The target is a Fido domain-containing protein from Megasphaera cerevisiae.

Target sequence: MNTNKQIIQLLYEDVIGCHEELEKSFGDNNKGVRDSGLIESAIYAPFSGFGDHDFYPSVIEKAACLFYGLNKNHGFVDGNKRTALHCTSIFLFINDLEINATQDELVEISTGIADSKQSKETDCEMLITWFEAHIVNINT

Starting minibinder sequence: DEDDDEALRRDLEFALNLQIAKRLMSLAKGMNIDDPLQREIYDLAEEIIELAEENDEKNIPKILKLMKEFMKKYREYLASQ

The predicted pose of the binder on its target:
């Protein structure tokens, strides 16, 4: 009986590609990447830990960390909020989950994190709670 | 960051489905198409991305069904590795 499920990570090129497609869809002429290291940090942080301890052990906790980093780190010149939302949605889907929220709720959580003056710890705890309330399994 | 509320709302569902389709194709690109399961995964990714690129709202239910089928087969493949 296999109870250990591999969590599929987004790659740097997936995130860059997502941002590029969103720039095309919105008719933006922005310059793309501002700081690739900050984008990489946002992608790796959800899988960080110490020894055998995973700091974000669940898909939902990893999604919260990913959403936070892509939104707050400002790795792109523009479109950080929409990129964070779309990449997190992709990450959730390839891990068998999807967000069940209205467009107004999606806007509110995205702008709320972007504008937040709280610590990363506080914002991530709020995001985890929010995702737990708004995520469903794609196969149910 | 210059995103506004309207930019977050516009065309999210279509844009998201195409981006998921592209990520699924990325997962499928390493498949050995001589293997029946791996070929099935690859063919699903091709059909999904073709439908998503048509940009037709009527395709959305089929795209979602095929994406879920893709993930089921992809999980089967990962378990066999």
């Amino acid at each position: 009986m296999n109870t250990n499920k591999q969590i599929i990570q987004l790659l740097y090129e997936d995130v860059i590609g997502c941002h590029e497609e969103l720039e095309k869809s919105f008719g933006d002429n922005n310059k793309g990447v501002r700081d690739s290291g900050l984008i990489e940090s946002a992608i790796y942080a959800p899988f960080s830990g110490f020894g055998d301890h995973d700091f974000y052990p669940s898909v939902i906790e990893k999604a919260a960390c990913l959403f936070y980093g892509l939104n707050k780190n400002h790795g792109f010149v523009d479109g950080n909020k929409r990129t964070a939302l779309h990449c997190t949605s992709i990450f959730l889907f390839i891990n068998d989950l999807e967000i069940n929220a209205t467009q107004d709720e999606l806007v509110e959580i995205s702008t709320g994190i972007a504008d937040s003056k709280q610590s990363k710890e506080t914002d991530c705890e709020m995001l985890i709670t929010w995702f737990e309330a708004h995520i469903v399994n794609i196969n149910t | 960051d210059e995103d506004d509320d309207e930019a977050l709302r516009r065309d999210l569902e279509f844009a998201l489905n195409l981006q998921i389709a592209k990520r699924l194709m990325s997962l499928a690109k390493g498949m050995n198409i001589d293997d029946p399961l791996q070929r099935e995964i690859y063919d699903l990714a091709e059909e999904i991305i073709e439908l998503a690129e048509e940009n037709d709202e009527k395709n959305i239910p089929k795209i979602l069904k095929l994406m879920k089928e893709f993930m089921k087969k992809y999980r089967e493949y990962l378990a066999s590795q």

Every structure and effect described here comes from computational prediction, and none has been measured.

After A15->V, the binder is predicted to bind tighter. In the binder's first helix, A15 only grazes the target's L22 and H86, whereas valine packs against both. Its extra methyl groups probably fill space that alanine leaves open, and the substitution is carried forward.

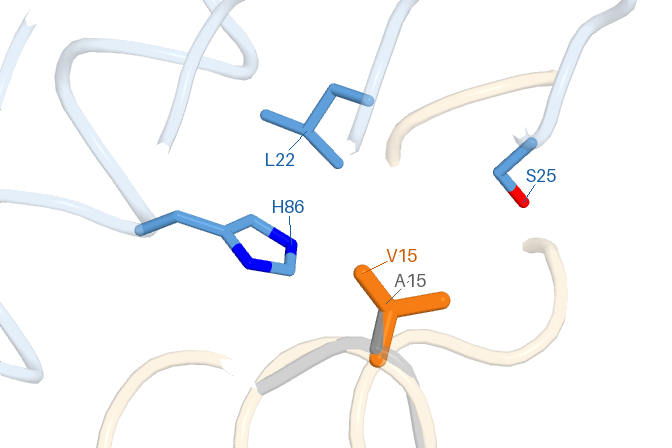
A15->V beside target L22, S25 and H86, with the old side chain in gray, the new one in orange and the target's residues in blue. The close-ups each come from a single predicted structure, whose polar contacts are dashed; a bond that most other predictions lack is treated as absent in the text.

Versus the best design so far, the R23->Y design is predicted to bind worse. This first-helix arginine forms a salt bridge with target D14, hydrogen-bonds to the backbone of Q9 and lies against I90 and I94. Tyrosine rests on target L10, D14, I90 and I94 but makes neither polar interaction, and binder Q19 loses contact with I90. Aromatic packing seems a poor exchange for the charge pair, so R23 stays.

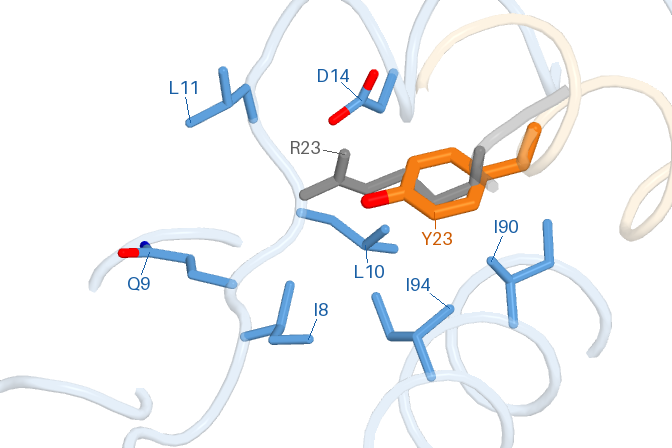
R23->Y among target Q9, L10, D14, I90 and I94.

R9->F has no appreciable effect on predicted binding. Early in the first helix, R9 pairs with target D104, touches V107 and makes a backbone hydrogen bond to Q103. Phenylalanine gives up the polar interactions and packs against target Q103, L106 and V107. The loss and gain may cancel, and the substitution is not kept.

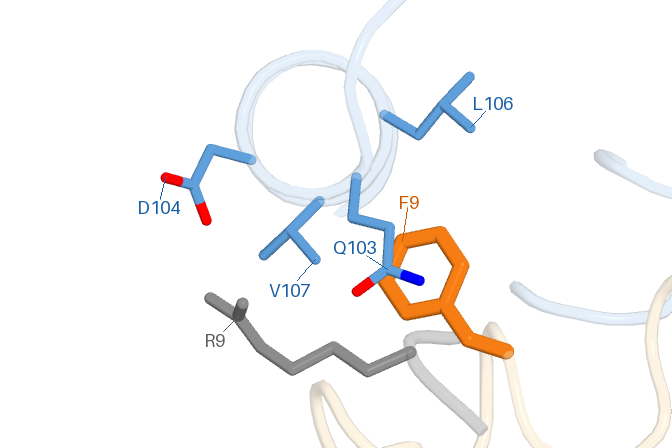
R9->F with target Q103, D104, L106 and V107.

After L78->M, the binder is expected to bind as before. Leucine and methionine both just brush target Q6 from the third helix, so one hydrophobic side chain replaces another with little to grip. A contact appears elsewhere, between binder E2 and target D78, without evident benefit. L78 is retained.

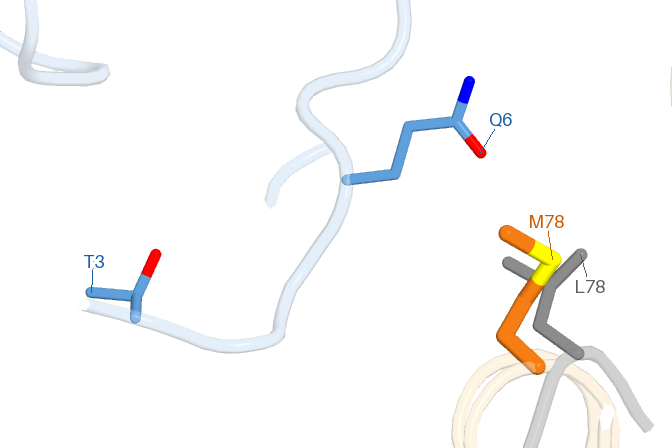
L78->M near target T3 and Q6.

Compared with the best design so far, D1->L is expected to bind about equally well. The aspartate, in the binder's N-terminal loop, sits near the like charge of target D78. Leucine removes that apparent repulsion but finds no stable contact. Meanwhile binder L8 loses its packing with target K81 and V107, and binder R10 with target F26. The substitution is set aside.

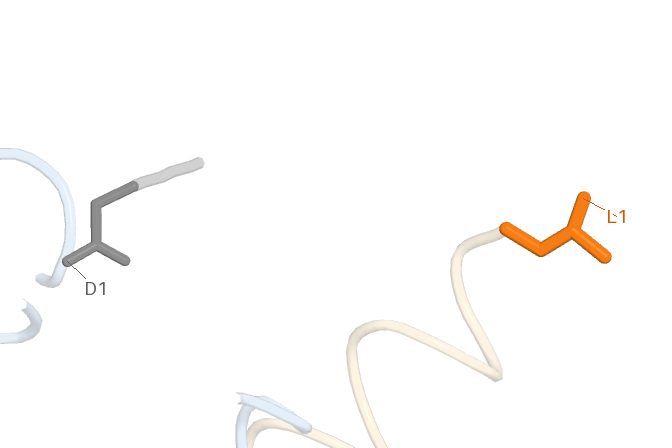
D1->L, with the old binder superposed on the new pose and no target residue near enough to draw.

R23->D greatly weakens predicted binding. Arginine's salt bridge to target D14 depends on its positive charge, and aspartate would bring a negative one to the same site, on a chain much shorter than the one that reaches target I90 and I94. Repulsion and lost packing are plausible causes, but this complex cannot be modelled reliably, so its contacts are unknown. R23 stays.

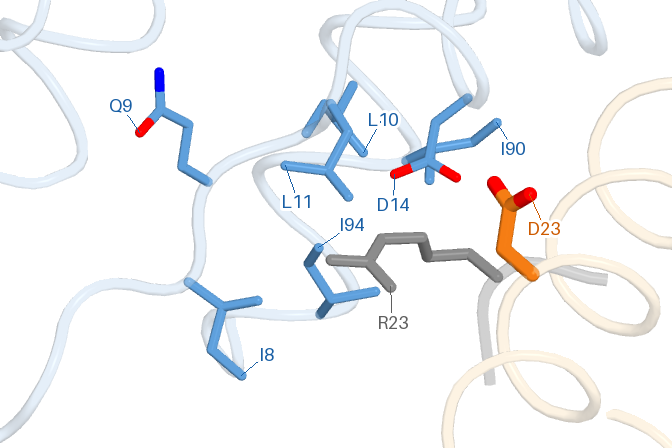
R23->D with target Q9, D14, I90 and I94.

With L18->Y, computed binding stays much the same. From the first helix, leucine skims target E21, while the larger tyrosine packs against it, and binder D11 gains a hydrogen bond to target S25. Laying a ring on a charged, flexible side chain may simply be worth little. The binder keeps L18.

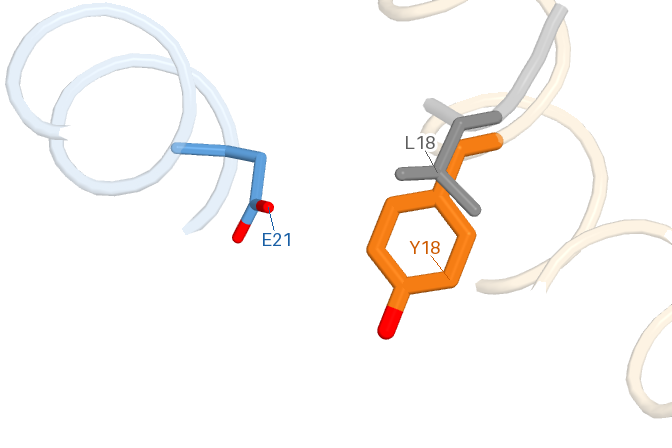
L18->Y next to target E21.

Against the best design so far, L8->Y is predicted to bind about as well. This first-helix leucine contacts target K81, R82, V107 and S110; tyrosine instead meets L85, Q103 and L106, with a backbone hydrogen bond to Q103. Binder V15 picks up target E21, but binder A7 loses F26, and binder R9 loses V107 and its salt bridge to D104. The contacts look redistributed rather than improved, and tyrosine is not adopted.

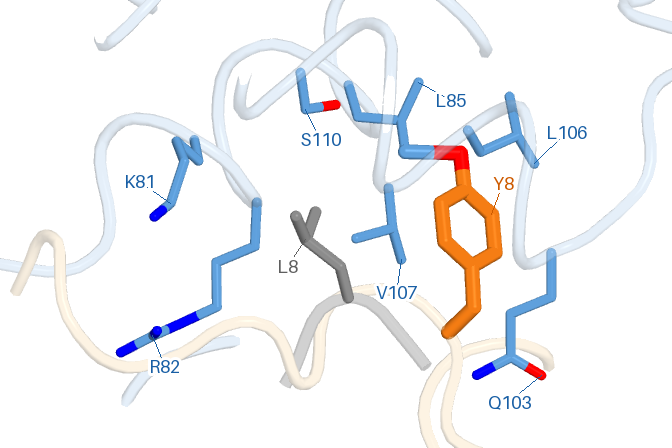
L8->Y amid target K81, R82, L85, Q103, L106, V107 and S110.

Q19->V weakens modelled binding. In the first helix, glutamine packs against target C18, E21 and I90 and hydrogen-bonds to the C18 backbone. Valine keeps only the packing with C18 and I90. Its neighbours shift too: binder L12 and V15 lose target H86 and binder R23 loses I90, although V15 gains E21 and R23 gains L11. A short, beta-branched side chain probably suits this helical site less than a long, flexible one, and Q19 remains.

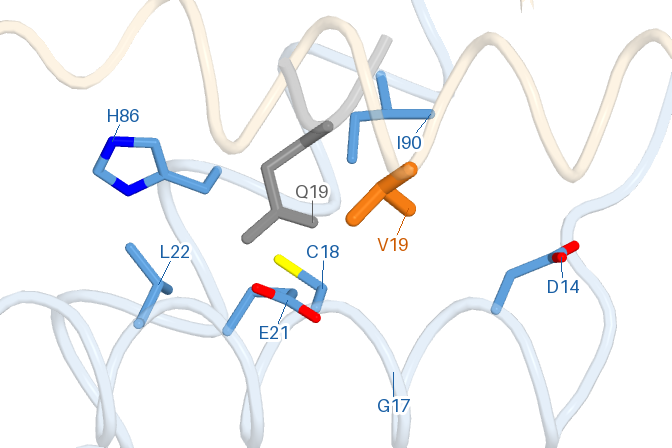
Q19->V facing target C18, E21, H86 and I90.

After S26->K, the binder is predicted to bind more tightly. Serine, farther along the first helix, has no persistent contact with the target, whereas lysine is long enough to form a salt bridge with target D14. That carboxylate already pairs with binder R23, and a second positive partner plausibly explains the gain. K26 joins V15 in the best design so far.

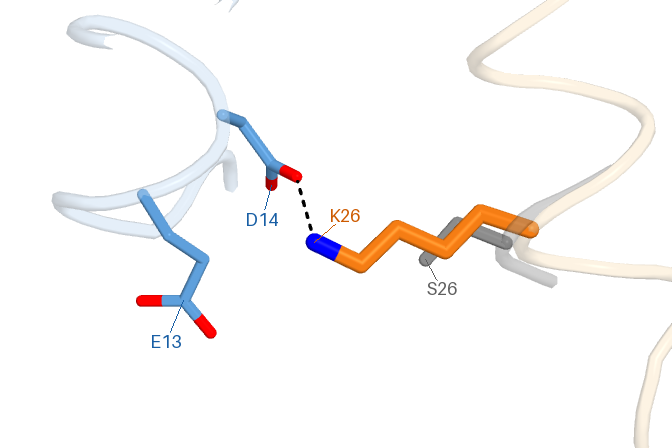
S26->K beside target E13 and D14.

Relative to that design, L8->T is expected to bind equally well. Leucine packs against target K81, R82 and V107, and the smaller, more polar threonine makes no lasting contact at all. Taken with the tyrosine result, this suggests that position 8 contributes little despite its contacts. L8 is left in place.

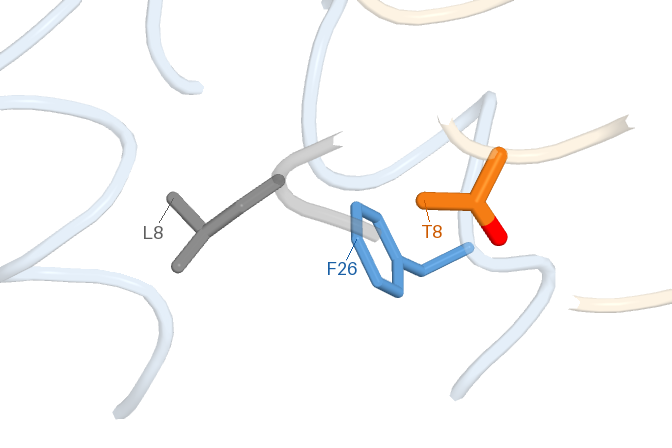
L8->T near target F26, with the old binder superposed on the new pose.

R23->K leaves predicted binding essentially unchanged. Lysine preserves the salt bridge with target D14 and the packing against I90 and I94. The hydrogen bond to the target's Q9 backbone disappears, as does a salt bridge between binder K68 and target E98. Set beside tyrosine and aspartate, lysine suggests that what matters here is a positive charge on a long aliphatic stem. With no gain, arginine is retained.

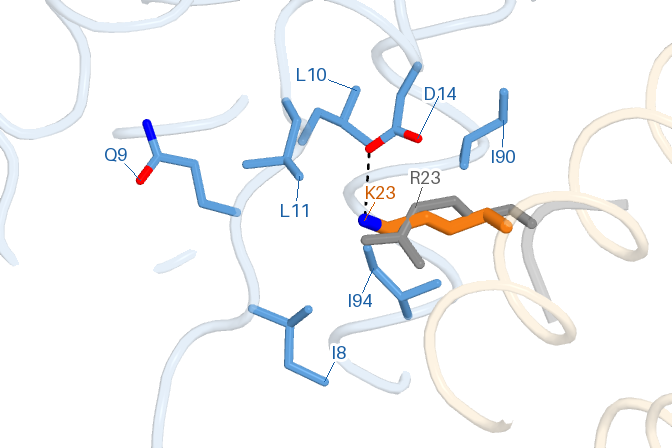
R23->K among target Q9, D14, I90 and I94.

After D11->K, the binder is expected to hold the target more tightly. This first-helix aspartate lies against target F26, while lysine lies against S25 and forms no salt bridge. That small shift does not explain the improvement, though the charge reversal might suit a target helix that carries E21 and other acidic residues. K11 is carried forward with V15 and K26.

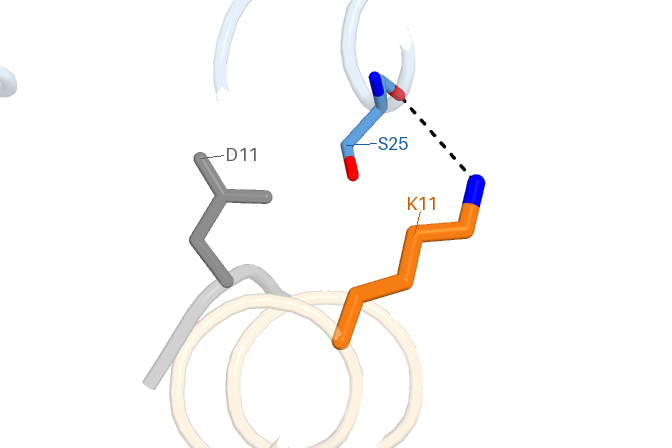
D11->K next to target S25.

Versus the best design so far, Q19->M is computed to bind about equally well. Glutamine here touches target C18 and I90; methionine keeps both and adds G17 and E21. Since methionine is tolerated and valine is not, reach and shape probably matter more than the amide group. The design keeps Q19.

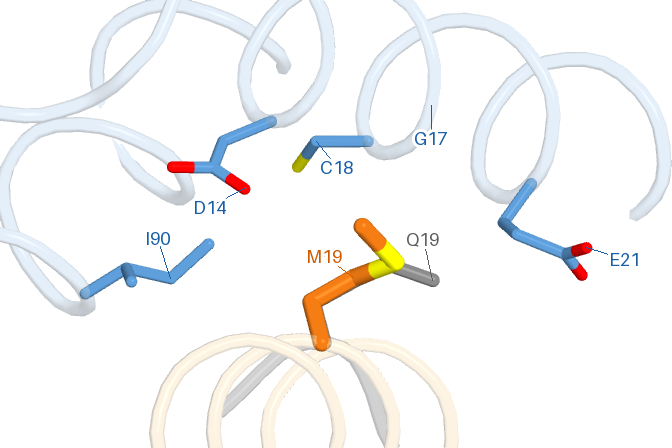
Q19->M facing target G17, C18, E21 and I90.

K72->R makes no real difference to predicted binding. The third-helix lysine scarcely reaches target N139, whereas arginine packs against it and forms a hydrogen bond. N139 lies in a loop at the target's C-terminal end, where mobility and competing water may make such a bond worth little. The substitution is dropped.

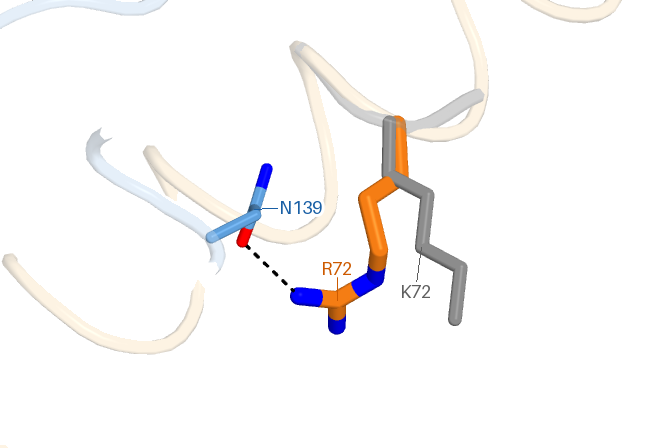
K72->R beside target N139.

After L16->Y, the binder is predicted to bind more loosely. From the first helix, leucine packs against target H86 and S89. Tyrosine keeps S89 but trades H86 for I90. Binder V15 also loses H86, and binder K68 loses target F93 and its salt bridge to E98. The ring may be too bulky for this site, disturbing how both helices sit, so L16 stays.

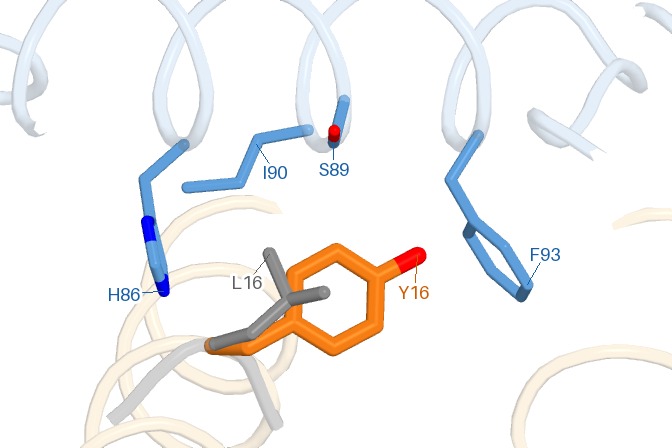
L16->Y against target H86, S89, I90 and F93.

The best design overall is D11->K/A15->V/S26->K. It is predicted to bind far better than the starting design, and its interface is modelled with confidence.

Final sequence: DEDDDEALRRKLEFVLNLQIAKRLMKLAKGMNIDDPLQREIYDLAEEIIELAEENDEKNIPKILKLMKEFMKKYREYLASQ

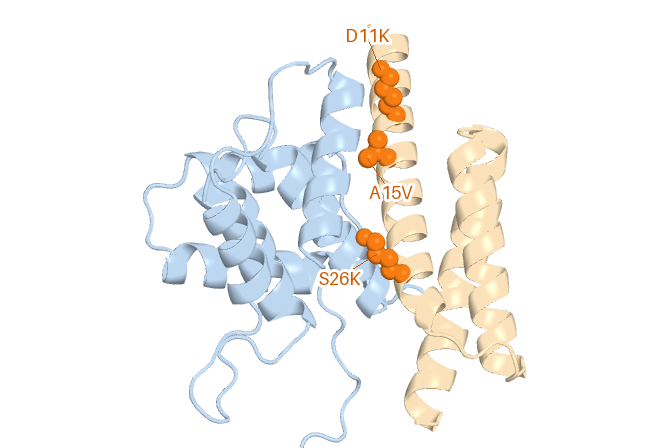
The whole final complex, with the target in pale blue, the binder in pale orange and the side chains of K11, V15 and K26 as orange spheres.

For this target, the predictions favor a first helix that combines positive charge with closely fitted packing. Binder position 23 needs a long, positive side chain, arginine or lysine, to pair with target D14 while lying across I90 and I94. Lysine at 26 gives D14 another partner, and lysine is preferred to aspartate at 11. Valine suits position 15, against target L22 and H86, and leucine suits 16, against H86 and S89. Position 19 takes a long, flexible glutamine or methionine over target C18 and I90.

In the modelled complex, binder I20, M67 and M71 also cover target F93, and binder K68 and R75 pair with target E98 and D96, though no substitution tests these positions. The substitutions tried at binder positions 1, 8, 9, 18, 72 and 78 make little predicted difference. The predictions argue against tyrosine at 16 or 23, valine at 19 and, above all, aspartate at 23.